Shaping an antibody against a UrcA family protein

The target, a UrcA family protein from Novosphingobium sp., possibly a single domain: PEGLEPVKMVVGIKDLDLATAAGVSKLEKRITNVIARFCGPPPRAAKWQINDSKACSEYAWASARPQMESAVSRGGNN

The starting antibody Fv: VH: EVQLQQSGPELVKPGASVKMSCKASGYTIRDMLIHWVKQKPGQGLEWIGYIYPAADDIKYNEKFKGKATLTSDKSSSTAYMELSSLTSEDSAVYYCARSTRNMYWGQGTLVTVSA VL: DIVMTQSPATLSVTPGDRVSLSCRASQSNILLLHWYRQKSHESPRLLIKYISTLLSGIPSRFSGSGSGSDFTLSINSVEPEDVGVYYCQNGLVNSLTFGSGTKLEIK

Predicted structure:
């Protein structure tokens, strides 16, 4: 199946219309939510845990961004 | 929020080379795609290329092949651009930018080529 | 190669005016269309991504619209701090193309 694989996460795109701005925005939100689940801090997190969560998110996006934009370029036909 | 810190201004002679740096504090550039962009005084933005160290992937705008060389040092979290055979047309501010959640820009490095 | 053409090259306005900045791409079906503002002596700042998505912290007077190859950035009531050069950008992470720029200034 299709998906983006930053740090071994897979995000489904087959139900999104990547030929539209709305579909692209939904894909970005979907990736954001997956990254938040993977990288999110614990409840009542200390400052260092919040900083680790932000770093985790930036690393996840560094891997995900090229994959997302490649899929958008292809019009989501995968 | 991570900032990219670029090396200071350079005054160089025609025909020489210059190498500038772009360092990501708090993050390694290994997993980041780093763009380089040229802006001549009073003019628009021109893409030079990118380096993506994790994939050993470097791409140049055809206009800058032979002019710019992109490298990185993963241990110091620093990307570099070297410009060769400098002429007055190379006088510009050069930006690095990382592509993560959004595009985040360094402050720019001014290069002045002066006879 | 995609060419991004912006018009007008310079736009002189009075505070409170509604303005529209045009960006045209040489190819159609552009979705990765972003807008930046660059103030004097600063690096570019991303305002809008994916044609119409406003970044957090950008005033709601800014909006983006368009489809295909024709795109517009609108400011519904210009304020003095909005002066600067606005660039549209077609950007895959593996290749970036910037428009020619529109300078917004106050009369």
């Amino acid at each position: 199946p299709e998906g983006l694989e930053p740090v071994k996460m897979v995000v489904g795109i087959k139900d999104l219309d990547l030929a539209t701005a709305a579909g692209v925005s939904k894909l970005e939100k979907r990736i954001t939510n997956v990254i938040a689940r993977f990288c999110g801090p614990p409840p009542r997190a200390a400052k260092w845990q919040i900083n680790d969560s932000k770093a985790c998110s930036e690393y996840a996006w560094a891997s995900a961004r090229p994959q997302m934009e490649s899929a958008v370029s292809r019009g989501g036909n995968n | 929020e991570v900032q990219l810190q670029q090396s200071g201004p350079e005054l160089v002679k025609p025909g020489a080379s210059v190498k500038m740096s772009c360092k990501a504090s708090g993050y390694t550039i290994r997993d980041m795609l780093i763009h380089w962009v040229k802006q001549k005084p009073g003019q628009g933005l021109e893409w030079i290329g990118y380096i993506y160290p994790a994939a050993d992937d470097i791409k140049y705008n055809e206009k800058f092949k032979g002019k710019a060389t992109l490298t990185s040092d993963k241990s110091s979290s620093t990307a570099y651009m070297e410009l060769s055979s400098l002429t007055s047309e190379d006088s510009a501010v050069y930006y690095c930018a990382r592509s993560t959640r959004n595009m985040y820009w360094g402050q720019g490095t001014l290069v002045t080529v002066s006879a | 190669d995609i060419v991004m053409t912006q018009s007008p090259a310079t736009l002189s306005v009075t505070p409170g005016d509604r303005v529209s900045l045009s960006c045209r791409a040489s190819q159609s079906n552009i979705l990765l269309l972003h807008w930046y503002r660059q103030k004097s002596h600063e690096s570019p700042r991303l305002l809008i991504k994916y044609i119409s998505t406003l970044l957090s912290g950008i005033p709601s007077r800014f909006s983006g619209s368009g489809s295909g190859s024709d795109f517009t950035l609108s400011i519904n009531s210009v304020e003095p701090e909005d002066v600067g050069v606005y660039y549209c950008q077609n950007g895959l992470v593996n290749s970036l193309t910037f428009g020619s720029g529109t300078k917004l200034e106050i009369k």

The site is mostly helical. The heavy chain meets target A55, E58, Y59, W61 and A62, the light chain covers A19, T20, V24, E28, M68, E69 and V72, and both reach R65. Numbering runs sequentially along each chain. All structures and binding effects here are computed, not measured. Each step is compared with the parent sequence, the best design so far.

Problem: What does heavy-chain Y27E with light-chain L32T+I51V do?

Solution: The variant is predicted to bind far more weakly, with no reliable pose. Heavy-chain Y27 lies against target A55, E58 and Y59, so a glutamate there may be repelled by E58. The light-chain changes also trim hydrophobic side chains near target V72 and A21.

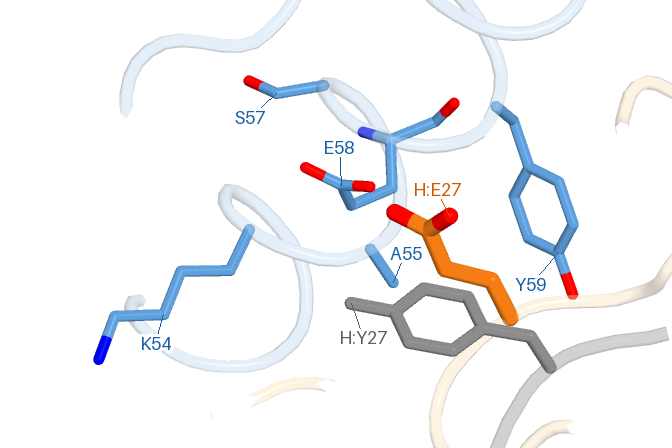
Heavy-chain Y27E overlaid on the parent pose near target A55, E58 and Y59, with the old side chain gray, the new orange and the target blue. The close-ups each come from a single predicted structure, whose polar contacts are dashed; only those that persist from model to model count as bonds in the text.

Problem: How does light-chain L31Y+L92I fare?

Solution: Predicted binding is much weaker, and the placement is uncertain. Light-chain L31 fits against target A19, T20 and V72, where tyrosine may be too bulky. Isoleucine alters the shape that light-chain L92 presents to target E69.

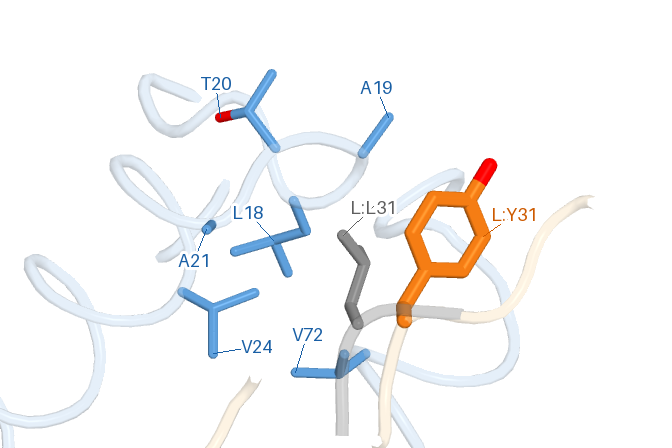
Light-chain L31Y overlaid near target A19, T20 and V72.

Problem: What about heavy-chain Y27M+Y104I with light-chain I51F?

Solution: This is predicted to diminish binding sharply, leaving no dependable pose. Heavy-chain Y27 gives up its ring beside target Y59. The other positions only graze target E58 and A21, so their contacts explain little.

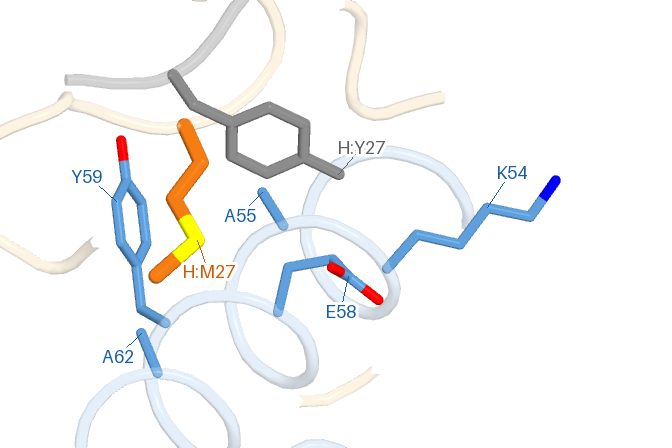
Heavy-chain Y27M overlaid near target A55, E58 and Y59.

Problem: What follows from heavy-chain Y52N with light-chain L31F+Y50M?

Solution: It is predicted to bind far worse and finds no clear position. Light-chain Y50 touches target V24 and M68 and hydrogen-bonds to R65, a bond methionine is ill-suited to replace. Phenylalanine may crowd light-chain position 31, while heavy-chain Y52 has no steady contact to lose.

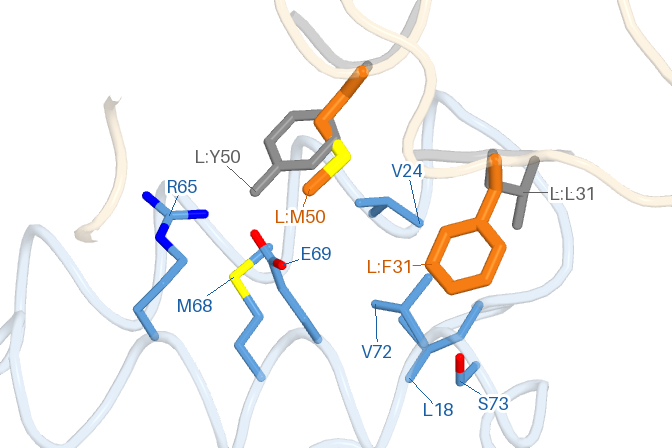
Light-chain L31F+Y50M overlaid near target V24, R65, M68 and V72.

Problem: What happens with light-chain L31K+L32I?

Solution: Predicted binding is far weaker, and the pose is unresolved. Both CDR-L1 leucines rest on target V72. A charge and a differently branched side chain plausibly suit this hydrophobic spot less well.

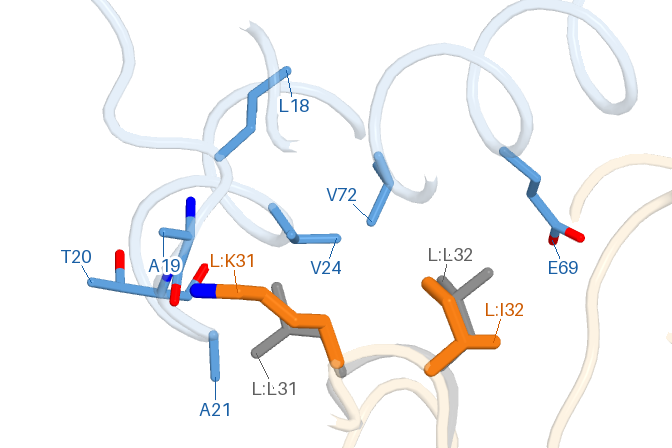
Light-chain L31K+L32I overlaid near target A19, E69 and V72.

Problem: And heavy-chain Y104L with light-chain L32N?

Solution: The pair is predicted to bind much more weakly, without a trustworthy pose. Asparagine puts a polar amide where light-chain L32 covers target E69 and V72. Heavy-chain Y104 hardly reaches the target, though it might support CDR-H3.

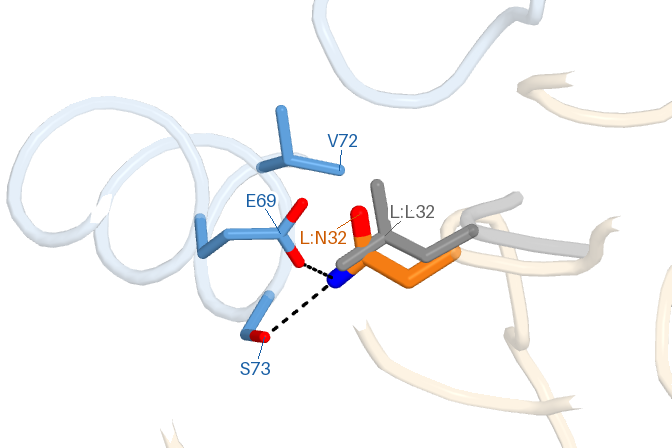
Light-chain L32N beside target E69, V72 and S73.

Problem: What does light-chain L31E+Y50S bring?

Solution: It is predicted to diminish binding greatly, and no convincing pose emerges. Serine is probably too short to span target V24, M68 and R65 as tyrosine does, and glutamate brings charge to the leucine's largely nonpolar patch.

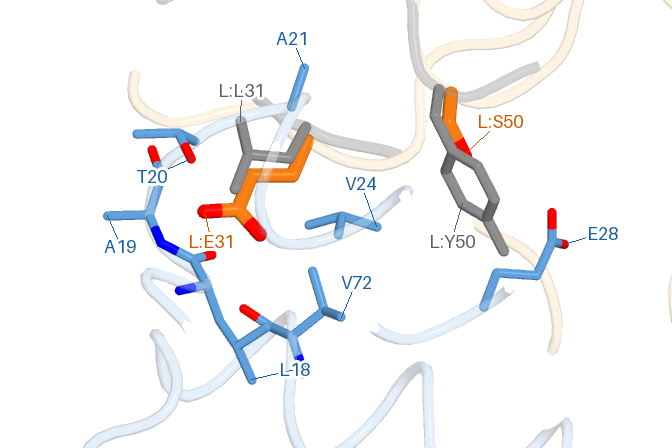
Light-chain L31E+Y50S overlaid near target A19, V24, E28 and V72.

Problem: How does heavy-chain R98Q with light-chain L31F compare?

Solution: This variant is predicted to bind much worse, with its placement in doubt. Neutral glutamine cannot keep the salt bridge from heavy-chain R98 to target E58. Light-chain L31F also appears in step 4, so it could share the blame.

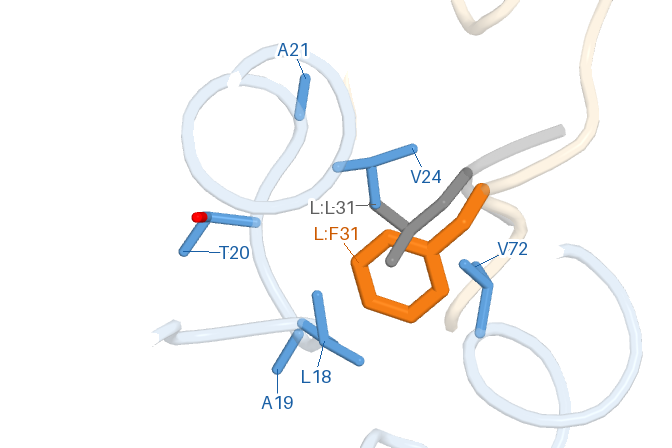
Light-chain L31F overlaid near target A19, T20 and V72.

Problem: What comes of heavy-chain Y27N+Y52V with light-chain Y50Q?

Solution: Predicted binding is far weaker, with no reliable arrangement. Amides can hydrogen-bond, but they lack the broad faces that heavy-chain Y27 offers target Y59 and light-chain Y50 offers V24 and M68.

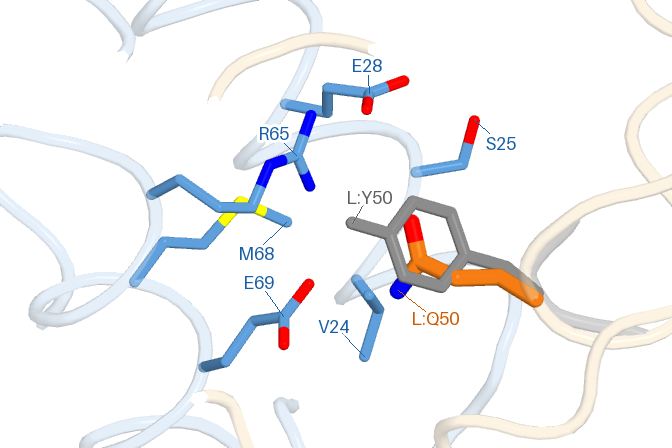
Light-chain Y50Q overlaid near target V24, R65 and M68.

Problem: What does heavy-chain D31F+A55K with light-chain L32F do?

Solution: It is predicted to bind more tightly and becomes the parent sequence. Heavy-chain D31 only brushes target Y59 and A62, whereas F31 settles against G3 and Y59. Light-chain F32 keeps the leucine's partners, target E69 and V72, and heavy-chain K55 makes no steady contact.

Elsewhere, heavy-chain S99 gains a hydrogen bond to target R65 and heavy-chain Y52 reaches A62, while heavy-chain T28 lets go of Y59. The new rings probably bury more nonpolar surface, but neither is tested alone.

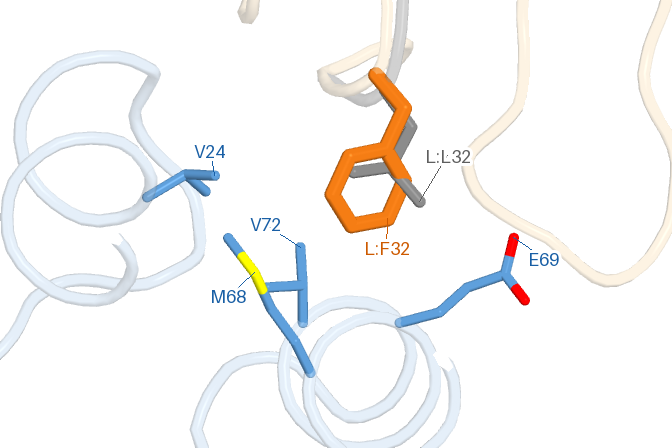
Light-chain L32F beside target V24, M68, E69 and V72.

Problem: What about heavy-chain F31H with light-chain S52R+G91A?

Solution: Predicted binding is weaker. The more polar heavy-chain H31 keeps target Y59 but trades G3 for E58, and the new light-chain residues only skim the surface. Heavy-chain S99 and light-chain L92 both lose contact with target R65, which may add to the cost.

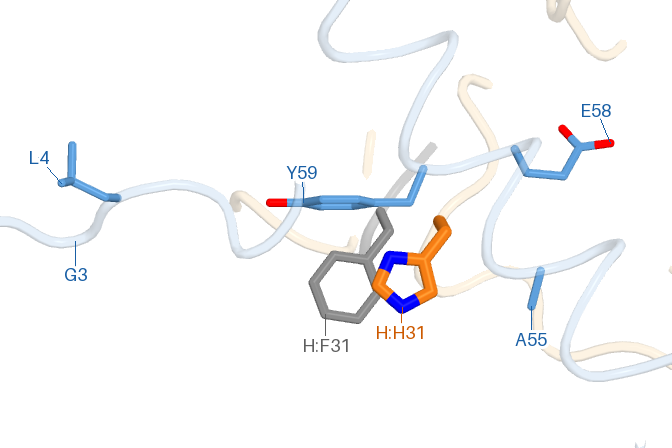
Heavy-chain F31H beside target G3, E58 and Y59.

Problem: How does heavy-chain Y27I+Y52F fare?

Solution: The pair is predicted to boost binding greatly and is carried forward. In CDR-H1, I27 keeps target K54 and exchanges A55 for N51. In CDR-H2, F52 sheds a hydroxyl and adds target Y59 to its A62 contact. Heavy-chain F31 gains a backbone-to-backbone hydrogen bond with Y59, heavy-chain A54 also reaches Y59, and heavy-chain L33 meets A62. The loops seem to close more snugly around this helix, though the credit cannot be divided.

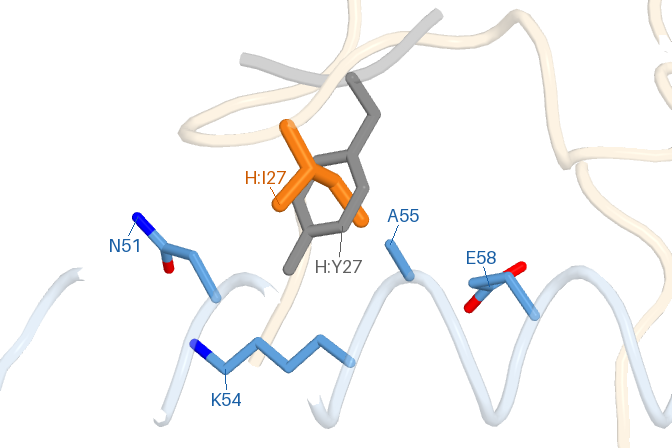
Heavy-chain Y27I beside target N51, K54, A55 and E58.

Problem: What follows from heavy-chain F31V with light-chain L31V+Y50K?

Solution: The design is predicted to bind far worse. Heavy-chain V31 loses target P1, L4 and the backbone bond to Y59, and light-chain V31 slips off A19 and T20. Light-chain K50 forms a salt bridge with target E28 but abandons V24 and M68. The charge pair apparently cannot repay so much lost packing.

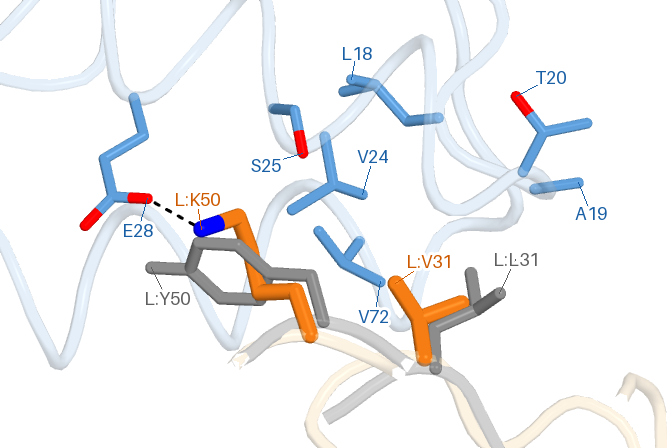
Light-chain L31V+Y50K beside target A19, T20, V24 and E28.

Problem: What happens with heavy-chain S99G and light-chain I51T?

Solution: Predicted binding is about the same, and the parent sequence stays. Glycine drops the hydrogen bond to target R65, and threonine loosens the contact with A21. Heavy-chain F31 also loses its backbone bond to target Y59. A new backbone bond from light-chain L92 to R65 may partly compensate.

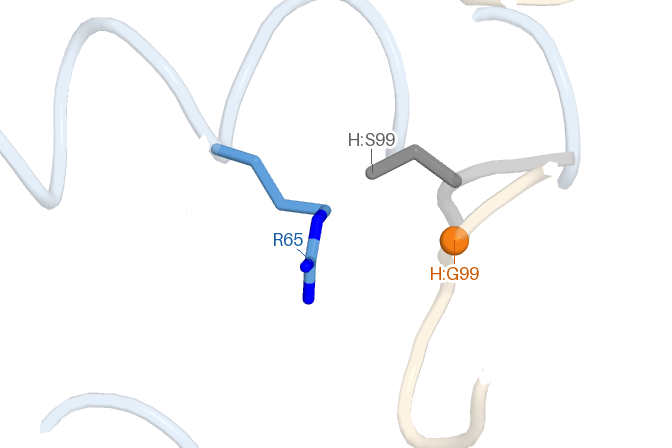
Heavy-chain S99G beside target R65.

Problem: And heavy-chain F31L+T100V with light-chain L31M?

Solution: This is predicted to bind more weakly. Heavy-chain V100 preserves the threonine's contacts with target E58, W61 and R65, and light-chain M31 adds V72. Heavy-chain L31 holds Y59 and gains A55 but misses P1 and L4, suggesting that phenylalanine's reach matters.

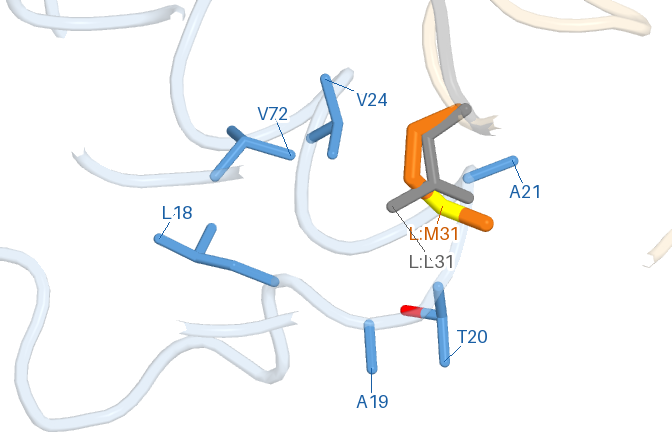
Light-chain L31M beside target A19, T20, V24 and V72.

Problem: What does heavy-chain R98Q+T100L with light-chain F32I bring?

Solution: Predicted binding is much weaker, and the pose becomes uncertain. The salt bridge to target E58 is again removed, leucine may crowd E58 and W61, and light-chain position 32 loses its ring over V24, E69 and V72. Any of these could contribute.

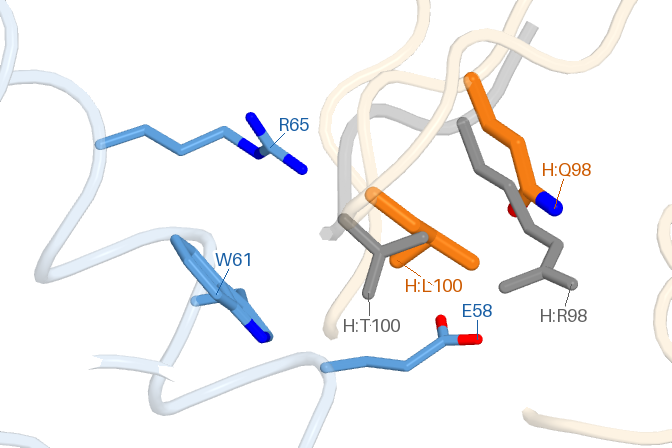
Heavy-chain R98Q+T100L beside target E58, W61 and R65.

Problem: How does heavy-chain I27V+L33F compare?

Solution: It is predicted to diminish binding sharply. The shorter V27 trades target N51 for A55, and the larger F33 moves from A62 to P66. Heavy-chain F52 and A54 leave target Y59, and F31 loses its backbone bond there, suggesting that the altered shapes pry these loops away.

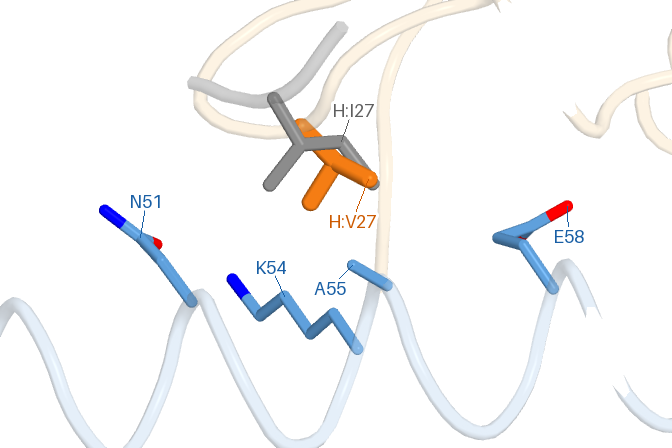
Heavy-chain I27V beside target N51, K54 and A55.

Problem: What comes of heavy-chain G26T+S99Q?

Solution: The pair is predicted to bind about as well as the parent sequence, which is retained. T26 loses glycine's backbone bond to target N51, and Q99 touches R65 without serine's hydrogen bond. Light-chain Y50 gains a bond to R65, perhaps offsetting these losses.

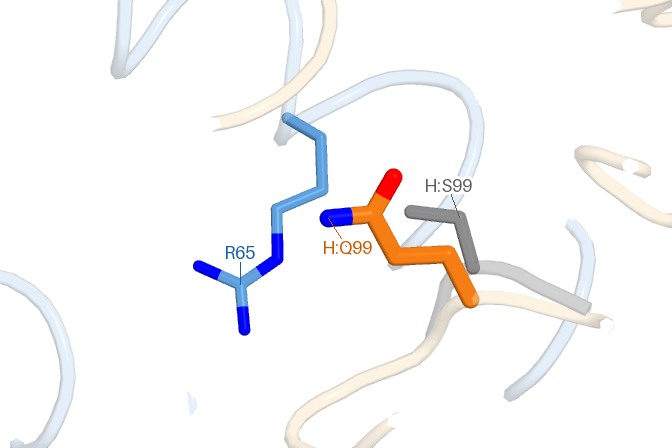
Heavy-chain S99Q beside target R65.

The best design comes from step 12 and carries heavy-chain Y27I+D31F+Y52F+A55K and light-chain L32F. It is predicted to bind far more tightly than the start, with moderate confidence in the interface.

Its sequence: VH: EVQLQQSGPELVKPGASVKMSCKASGITIRFMLIHWVKQKPGQGLEWIGYIFPAKDDIKYNEKFKGKATLTSDKSSSTAYMELSSLTSEDSAVYYCARSTRNMYWGQGTLVTVSA VL: DIVMTQSPATLSVTPGDRVSLSCRASQSNILFLHWYRQKSHESPRLLIKYISTLLSGIPSRFSGSGSGSDFTLSINSVEPEDVGVYYCQNGLVNSLTFGSGTKLEIK

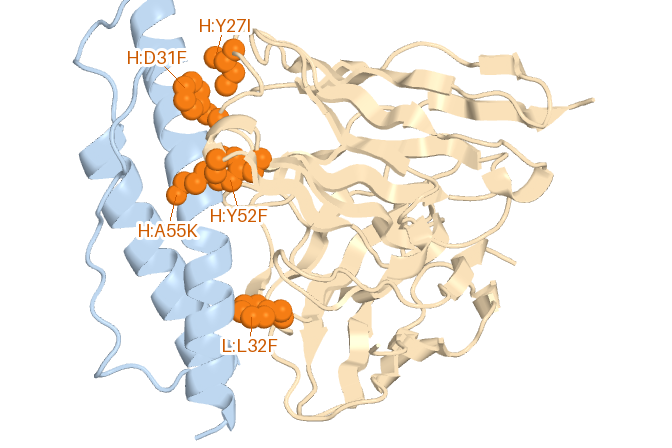
The final complex, with the target pale blue, the antibody pale orange and the changed side chains as orange spheres.

The predictions favor close hydrophobic packing, though every step combines changes and single-position lessons remain inferences. On the heavy chain, that means phenylalanines at 31 and 52 around target Y59, isoleucine at 27 against N51 and K54, and leucine at 33 over A62. On the light chain, it means L31, F32 and Y50 across target A19, V24, M68 and V72.

Polar anchors complete the modelled fit. Heavy-chain R98 pairs with target E58 and light-chain K49 with E28, while the CDR-H3 backbone holds R65 and CDR-L3 holds E69. Heavy-chain position 99 appears tolerant. The predictions argue against rings or charges at light-chain 31, extra bulk at heavy-chain 33, neutralizing heavy-chain R98, and giving up the aromatic side chains at heavy-chain 31 or light-chain 32 and 50.